The binder covers a mixed surface on a CENP-V/GFA domain-containing protein from Bdelloidea. Strands of the target display nonpolar side chains alongside polar ones, and the surrounding loops add prolines, a methionine and a few charges. The binder is a helical minibinder of 83 residues.

Target sequence: MNSITGECLCGQITVSLTKEAFEATDKTLVCRCKNCRQSSGSLGSINIIVPESAVKITGQPKLYRDSNTTSGAPLQRAFCGNCGSPIYSASPNMPGIQAVKLGLFDKIPKPSAEQFCKARPSWDKPIADAHQFDTVPPKQS

Starting binder sequence: SRLEKLLDILLEALEKKYSDKTAQNLLKKNFGFSDKVAKDLWKDFLDNVEDDLKNGFDGKSHKEKRFIVRDAQLYMAMKFLLQ

The predicted pose of the binder on its target:
Amino acid sequence: MNSITGECLCGQITVSLTKEAFEATDKTLVCRCKNCRQSSGSLGSINIIVPESAVKITGQPKLYRDSNTTSGAPLQRAFCGNCGSPIYSASPNMPGIQAVKLGLFDKIPKPSAEQFCKARPSWDKPIADAHQFDTVPPKQS
Amino acid sequence: SRLEKLLDILLEALEKKYSDKTAQNLLKKNFGFSDKVAKDLWKDFLDNVEDDLKNGFDGKSHKEKRFIVRDAQLYMAMKFLLQ
């Protein structure tokens, strides 16, 4: 079985992804919204969206239920209760998938898209060749 | 997977032109959604494919339709998971 493993700052929580899920190029995504900056302590979050079946977690993340989202749907933010490292987010509106936080890993695939780009600080440059969404993807129809 | 199951249900609903209620009931049955979640998720999905439905969706191959639904799923995932 081929997997890629990341860990939280203190090492108490590990996250392993199947190599197939980790290498899917269209699922590495950045969010620049304030909630993601607050939860990550950074300029946004960098995520890979994967099926739960492709994720194995050791240790016991704590969960924060965030009800103040743009979608209005609750978002479960998992983090290490010892060191604070963000681990993943999940929503009951998108069952069976998670956004795993790529800061846990040595390798971070190039993002294919950024959302909430209007909240990017003016001195921070867009990720090259990534789709840029002002707020959320408006792939409308 | 549950992700693939959701894709299949949404694609079937578009291809067979299910009513809103039928589509919502399938989502409730297969995922245990409340009435409100099924209704909101179905509406959000329809909003995401609206242009495609107006611009030749019915004439596309099954593979092309599946790709359109997959893109709408990704948009929904970004909206609900990354904020």
């Amino acid at each position: 079985m081929n997997s890629i493993t990341g860990e939280c700052l203190c090492g108490q929580i590990t996250v392993s992804l199947t190599k197939e899920a980790f290498e899917a190029t269209d699922k590495t995504l950045v969010c620049r919204c304030k909630n993601c900056r607050q939860s990550s302590g950074s300029l946004g979050s960098i995520n890979i969206i994967v099926p739960e079946s492709a994720v194995k977690i050791t240790g016991q993340p704590k969960l924060y239920r965030d009800s103040n989202t743009t979608s209005g749907a609750p978002l479960q933010r998992a983090f290490c209760g010892n060191c604070g490292s963000p681990i993943y987010s999940a929503s009951p509106n998108m069952p069976g998938i998670q956004a795993v936080k790529l800061g846990l890993f040595d390798k971070i695939p190039k993002p294919s898209a950024e959302q909430f780009c209007k909240a990017r600080p003016s001195w921070d440059k867009p990720i090259a060749d990534a789709h840029q969404f002002d707020t959320v993807p408006p792939k409308q129809s | 997977s549950r992700l693939e199951k959701l894709l299949d249900i949404l694609l079937e609903a578009l291809e067979k032109k299910y009513s809103d209620k039928t589509a919502q009931n399938l989502l409730k049955k297969n995922f245990g959604f409340s009435d409100k979640v099924a209704k909101d998720l179905w509406k959000d999905f329809l909003d995401n494919v609206e242009d495609d439905l107006k611009n030749g969706f019915d004439g596309k191959s099954h593979k092309e339709k599946r790709f359109i639904v997959r893109d709408a799923q990704l948009y929904m995932a970004m909206k609900f998971l990354l904020q």

Each mutant in this ranked series is made from the best design so far and compared with it. All structures are computed, and every statement about binding is inferred from them rather than measured.

## Mutant 1: L82S

Binder L82, at the end of helix 4, rests against target L29, C31, N47 and A99. The predicted binding call for L82S is a large gain, and the mutation is carried forward.

Serine still touches target L29 and N47, and its backbone hydrogen-bonds to target S45. Elsewhere, binder N48 gains a hydrogen bond to target Q140, while binder M78 loses one to target Q115. A small polar residue may fit this partly polar spot better, letting the binder settle differently.

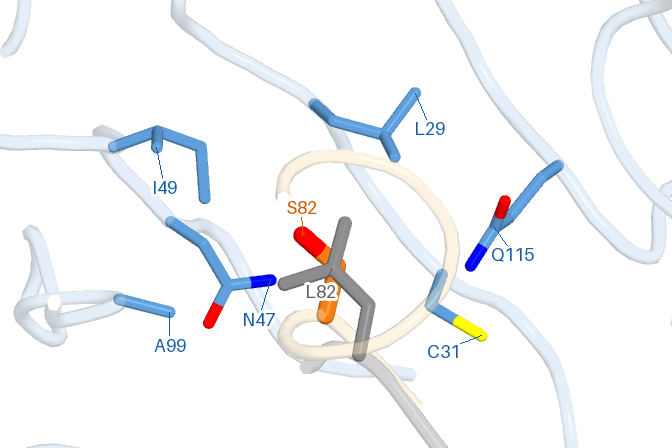
L82S near target L29, C31, N47 and A99, with the old side chain gray, the new one orange and target residues blue. The close-ups each come from a single predicted structure, whose polar contacts are dashed; some don't hold up in repeat predictions, and the text doesn't count them.

## Mutant 2: A77W

Binder A77, in helix 4, lies against target M94 and I97. The binder bearing A77W is predicted to stick far worse than the best design so far.

No reliable bound arrangement emerges. The likely cause is crowding, since tryptophan needs much more room than a methyl group.

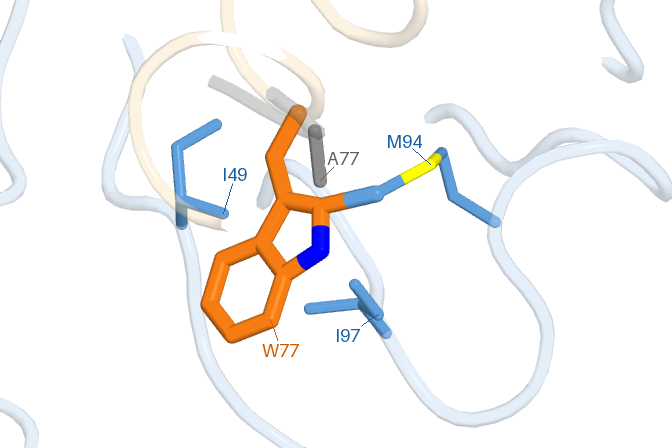
A77W beside target I49, M94 and I97.

## Mutant 3: F33I

Binder F33, in the loop between helices 2 and 3, contacts target N93. The F33I mutant is expected to bind less avidly than the best design so far.

Isoleucine only grazes target P92, and binder N48 loses its hold on target Q140. A branched side chain probably cannot cover this target loop as a broad ring does.

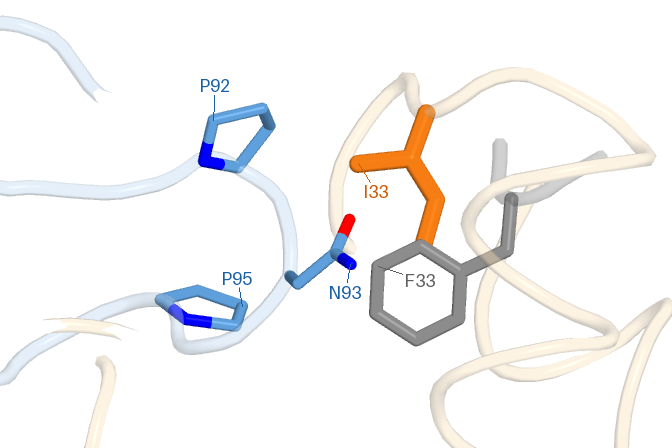
F33I beside target P92, N93 and P95.

## Mutant 4: M78W

Binder M78, in helix 4, touches target K27, L29 and I49. The computed call for M78W is essentially no change, so methionine stays.

Tryptophan keeps those partners, reaches target A113 and P137, and hydrogen-bonds to the backbone of target T28. Binder A77, however, loses target M94. There seems to be room for bulk here, without a net reward.

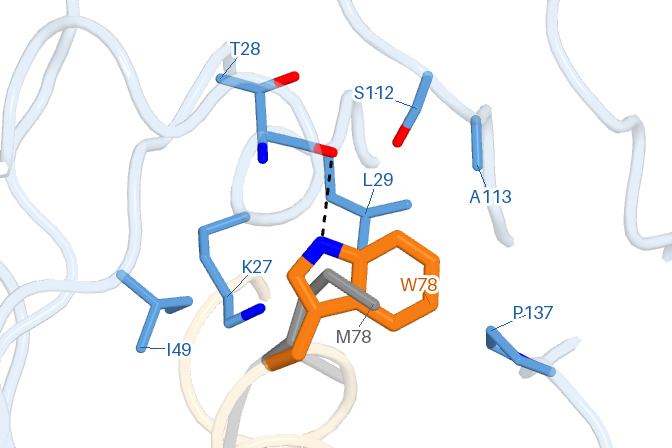
M78W among target K27, T28, L29, I49, A113 and P137.

## Mutant 5: A77E

Glutamate replaces the binder alanine that sits against target M94 and I97. With A77E, the binder is predicted to hold the target far less well than the best design so far.

The complex cannot be modelled with confidence. Burying a charge among nonpolar groups is costly, and both mutations at this position suggest a snug site suited to a small, uncharged residue.

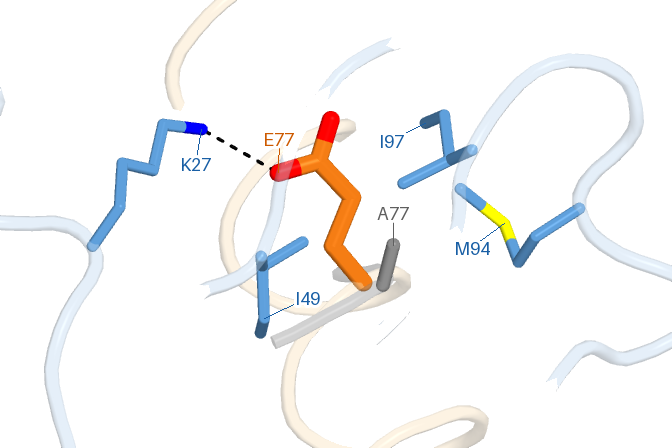
A77E near target K27, I49, M94 and I97.

## Mutant 6: L74N

Binder L74, in helix 4, leans on target K27 and I97. The L74N mutant is expected to bind more weakly than the best design so far.

Asparagine keeps target K27 but loses I97, and binder F33 and N48 lose contacts too. A short amide is probably a poor partner for the target's nonpolar isoleucine.

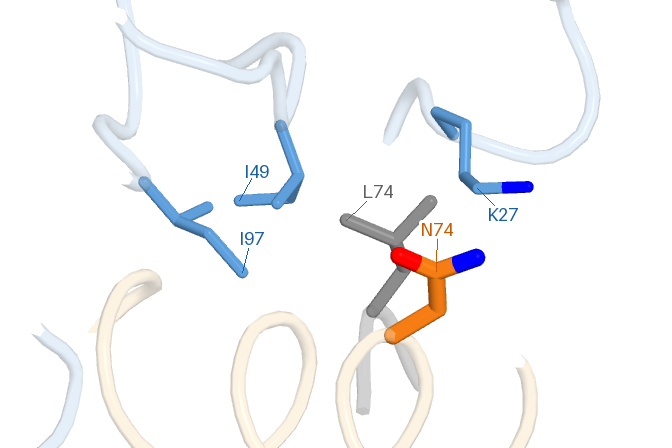
L74N beside target K27, I49 and I97.

## Mutant 7: Q83W

The binder's last residue, Q83, hydrogen-bonds to the backbone of target T70 and, through its own backbone, to target R77. The predicted call for Q83W is a loss.

Tryptophan keeps the backbone bond and spreads over target C33, T69, T70, S71 and F116, but the bond to T70 disappears. The added surface apparently does not repay the loss of a well-placed polar group.

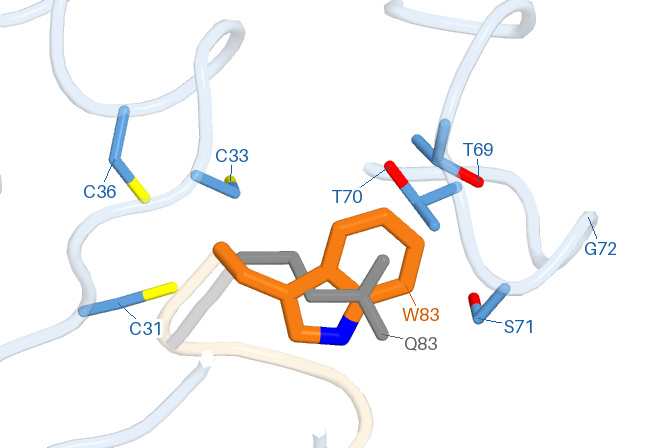
Q83W near target C33, T69, T70 and S71.

## Mutant 8: R2F

Binder R2, in helix 1, forms a salt bridge with target E52 and lies along target P95. The binder bearing R2F is predicted to stick much worse than the best design so far.

Its placement on the target becomes uncertain. Phenylalanine cannot pair with a negative charge, and its rigid ring may fit badly where a flexible chain lay.

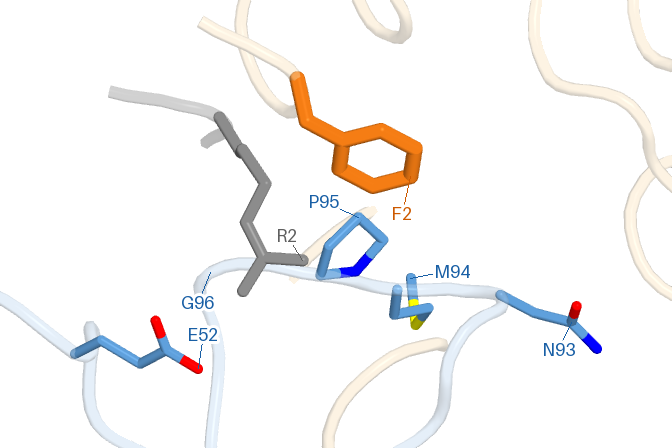
R2F near target E52, P95 and G96.

## Mutant 9: R2V

Valine now replaces the same binder arginine, the partner of target E52 and P95. The R2V mutant is expected to bind less avidly than the best design so far.

Valine still touches target P95, but the salt bridge is gone and binder F31 slips off that proline. Both substitutions point to the value of the charge, with the smaller residue perhaps easier to accommodate.

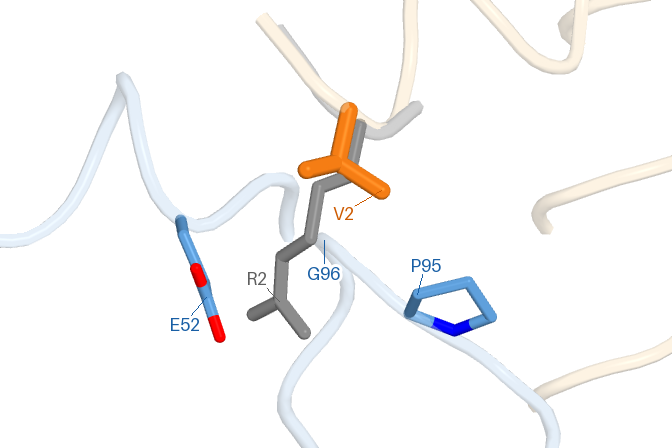
R2V beside target E52, P95 and G96.

## Mutant 10: L41F

Binder L41, in helix 3, only brushes target N93. The computed binding call for L41F is a gain, and the mutation is kept alongside L82S.

Phenylalanine reaches target M94, with no changes elsewhere. Aromatic rings pair well with methionine, and this one likely fills space that leucine leaves open.

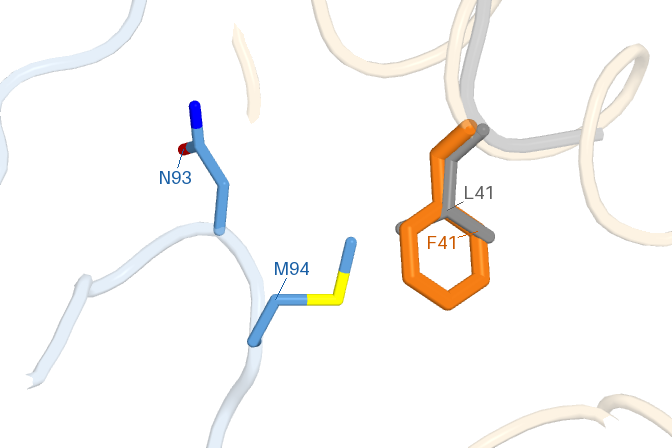
L41F beside target N93 and M94.

## Mutant 11: F33N

In the current design, binder F33 covers both target N93 and P95. With F33N, the binder is predicted to stick far worse than the best design so far.

No dependable model of the complex results. Taken with F33I, this suggests that the site prefers a ring, and that giving up nonpolar character as well costs still more.

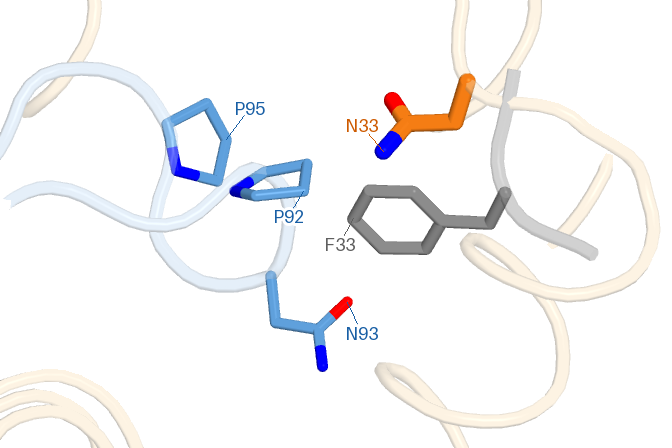
F33N near target P92, N93 and P95.

## Mutant 12: V37R

Binder V37, in helix 3, rests on target N93. The V37R mutant is expected to bind less tightly than the best design so far.

Arginine keeps that contact and adds a hydrogen bond to the same residue's backbone. Yet binder D51, K79 and F80 lose interactions with target S141, Q115 and S71, respectively. The long side chain may nudge the binder out of position.

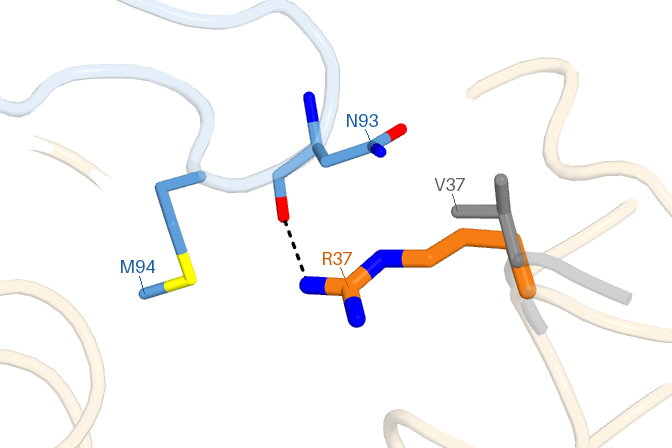
V37R beside target N93 and M94.

## Mutant 13: Q73M

Binder Q73, in helix 4, makes only glancing contact with target I97. The predicted call for Q73M is a gain, and the mutation is carried forward.

Methionine just reaches target M94 and I97, while binder F80 loses target S71 and binder Q83 loses its bond to target T70. The contacts do not explain the gain, though a nonpolar chain may suit these neighbours better than an amide.

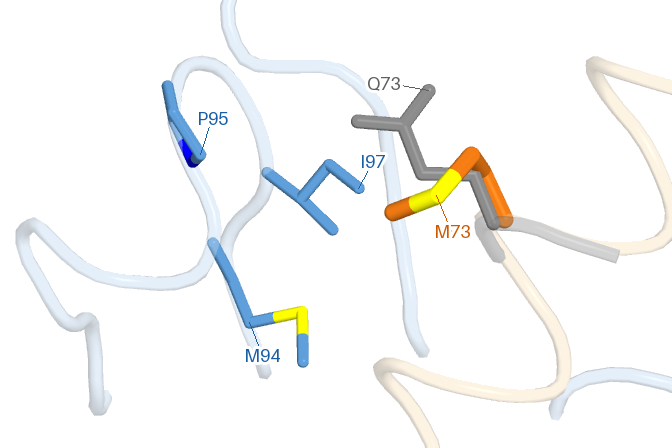
Q73M near target M94, P95 and I97.

## Mutant 14: L74F

Phenylalanine replaces binder L74, which still touches target K27 and I97. The binder bearing L74F is predicted to stick about as well as the best design so far, and leucine stays.

The ring keeps both partners and adds target I49, V50 and P51. Binder D71 loses its salt bridge to target K27 but also escapes the like charge of target D26, and binder A77 loses target M94. These changes plausibly cancel.

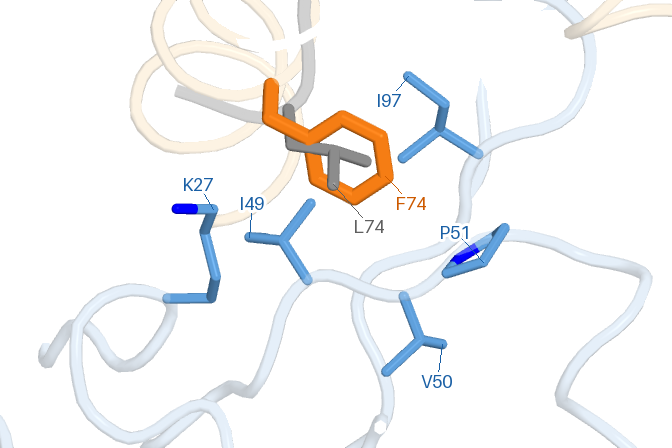
L74F among target K27, I49, V50, P51 and I97.

## Mutant 15: Y75Q

Binder Y75, in helix 4, hydrogen-bonds to the backbone of target P138 and touches target Q140. The Y75Q mutant is expected to bind much as the best design so far does, and is not kept.

Glutamine instead bonds to the backbone of target D26 and contacts target K27. One polar attachment seems to substitute for another.

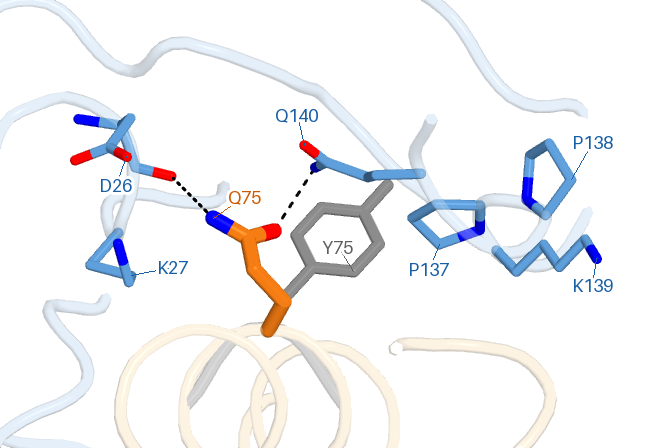
Y75Q with target D26, K27, P138 and Q140.

## Mutant 16: V37I

Isoleucine adds one carbon to binder V37, which lies on target N93. The computed call for V37I is no appreciable change, so valine remains.

The contacts stay the same, suggesting that the extra carbon finds nothing useful to touch.

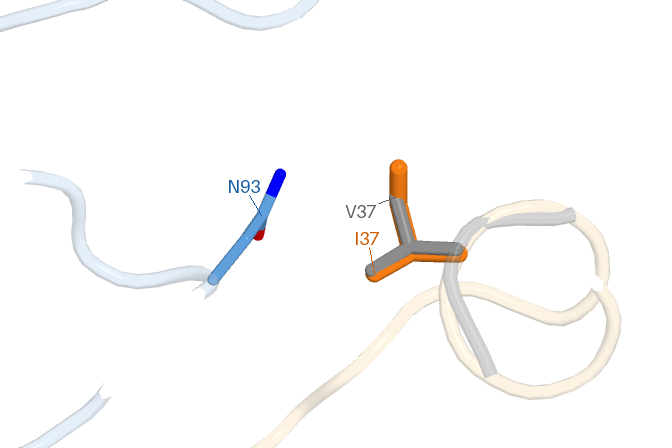
V37I beside target N93.

## Mutant 17: F80Y

Binder F80, in helix 4, contacts target A73, S91, N93 and M94. With F80Y, the binder is predicted to stick better than the best design so far, and the mutation is kept.

Tyrosine lies against target S71 and M94. Binder M73 settles onto target I97, while binder K79 loses target P137. The hydroxyl may suit the partly polar surroundings, although no new hydrogen bond appears.

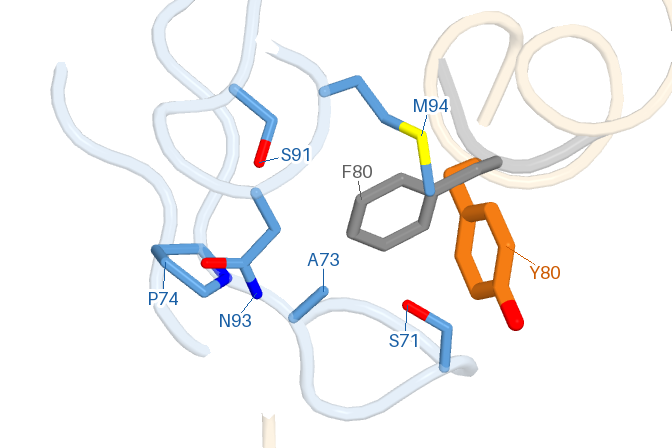
F80Y among target S71, A73, S91, N93 and M94.

## Mutant 18: F41M

Methionine replaces binder F41, whose ring presses on target M94. The F41M mutant is expected to bind far less avidly than the best design so far.

Methionine only skims target N93 and M94, and binder M73 loses its seat on target I97. New backbone hydrogen bonds elsewhere apparently cannot compensate. Like leucine, methionine probably lacks the broad face this spot favors.

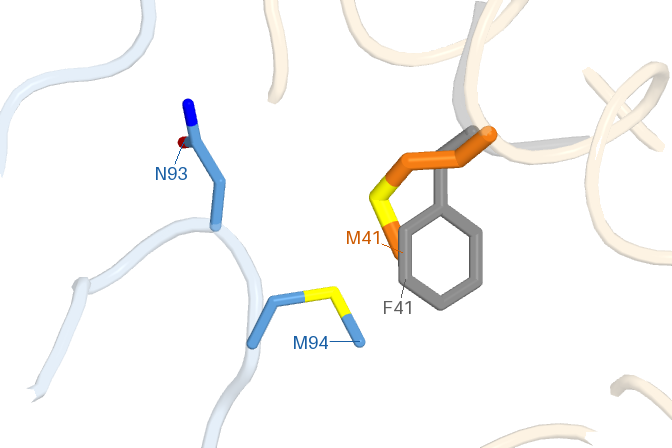
F41M beside target N93 and M94.

## Mutant 19: Y80H

Histidine replaces binder Y80, which touches target S71 and M94. The predicted call for Y80H is about no change, and tyrosine stays.

Histidine keeps only target M94, while the backbone of binder L81 gains a hydrogen bond to target S89. A ring bearing a polar group may matter more here than the contact with target S71.

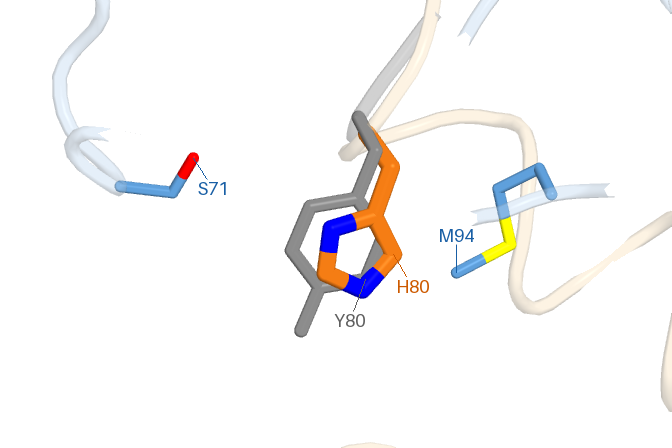
Y80H beside target S71 and M94.

## What this target wants from a binder

The best design overall is mutant 17, which combines L41F, Q73M, F80Y and L82S and is predicted to bind far better than the starting design. Its interface is modelled with confidence.

Final binder sequence: SRLEKLLDILLEALEKKYSDKTAQNLLKKNFGFSDKVAKDFWKDFLDNVEDDLKNGFDGKSHKEKRFIVRDAMLYMAMKYLSQ

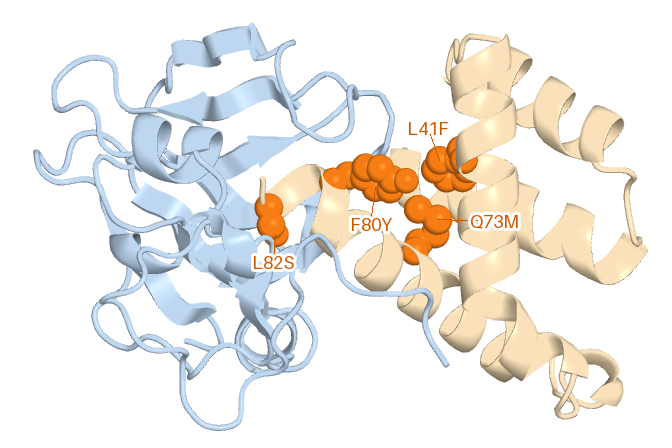
The whole final complex, with the target pale blue, the binder pale orange and the side chains that differ from the start as orange spheres.

The predictions favor a binder that closely surrounds the target stretch from N93 to I97. On the binder, that means phenylalanine at 33 and 41, small alanine at 77, methionine at 73, a nonpolar residue such as leucine or phenylalanine at 74, and a polar ring, tyrosine or histidine, at 80. Binder L81 also nestles here, though no mutant tests it.

Around this core, the predictions favor binder R2 opposite target E52, small serine over leucine at binder position 82, and hydrogen-bonding glutamine at 83. The binder has some latitude at 37 (valine or isoleucine), 75 (tyrosine or glutamine) and 78 (methionine or tryptophan).

They argue against bulk or charge at binder position 77, removing the rings at 33 and 41, losing the charge at 2, asparagine at 74, arginine at 37 and tryptophan at 83. Extra contacts alone do not ensure better predicted binding, so judge each side chain by its fit and by what happens across the rest of the interface.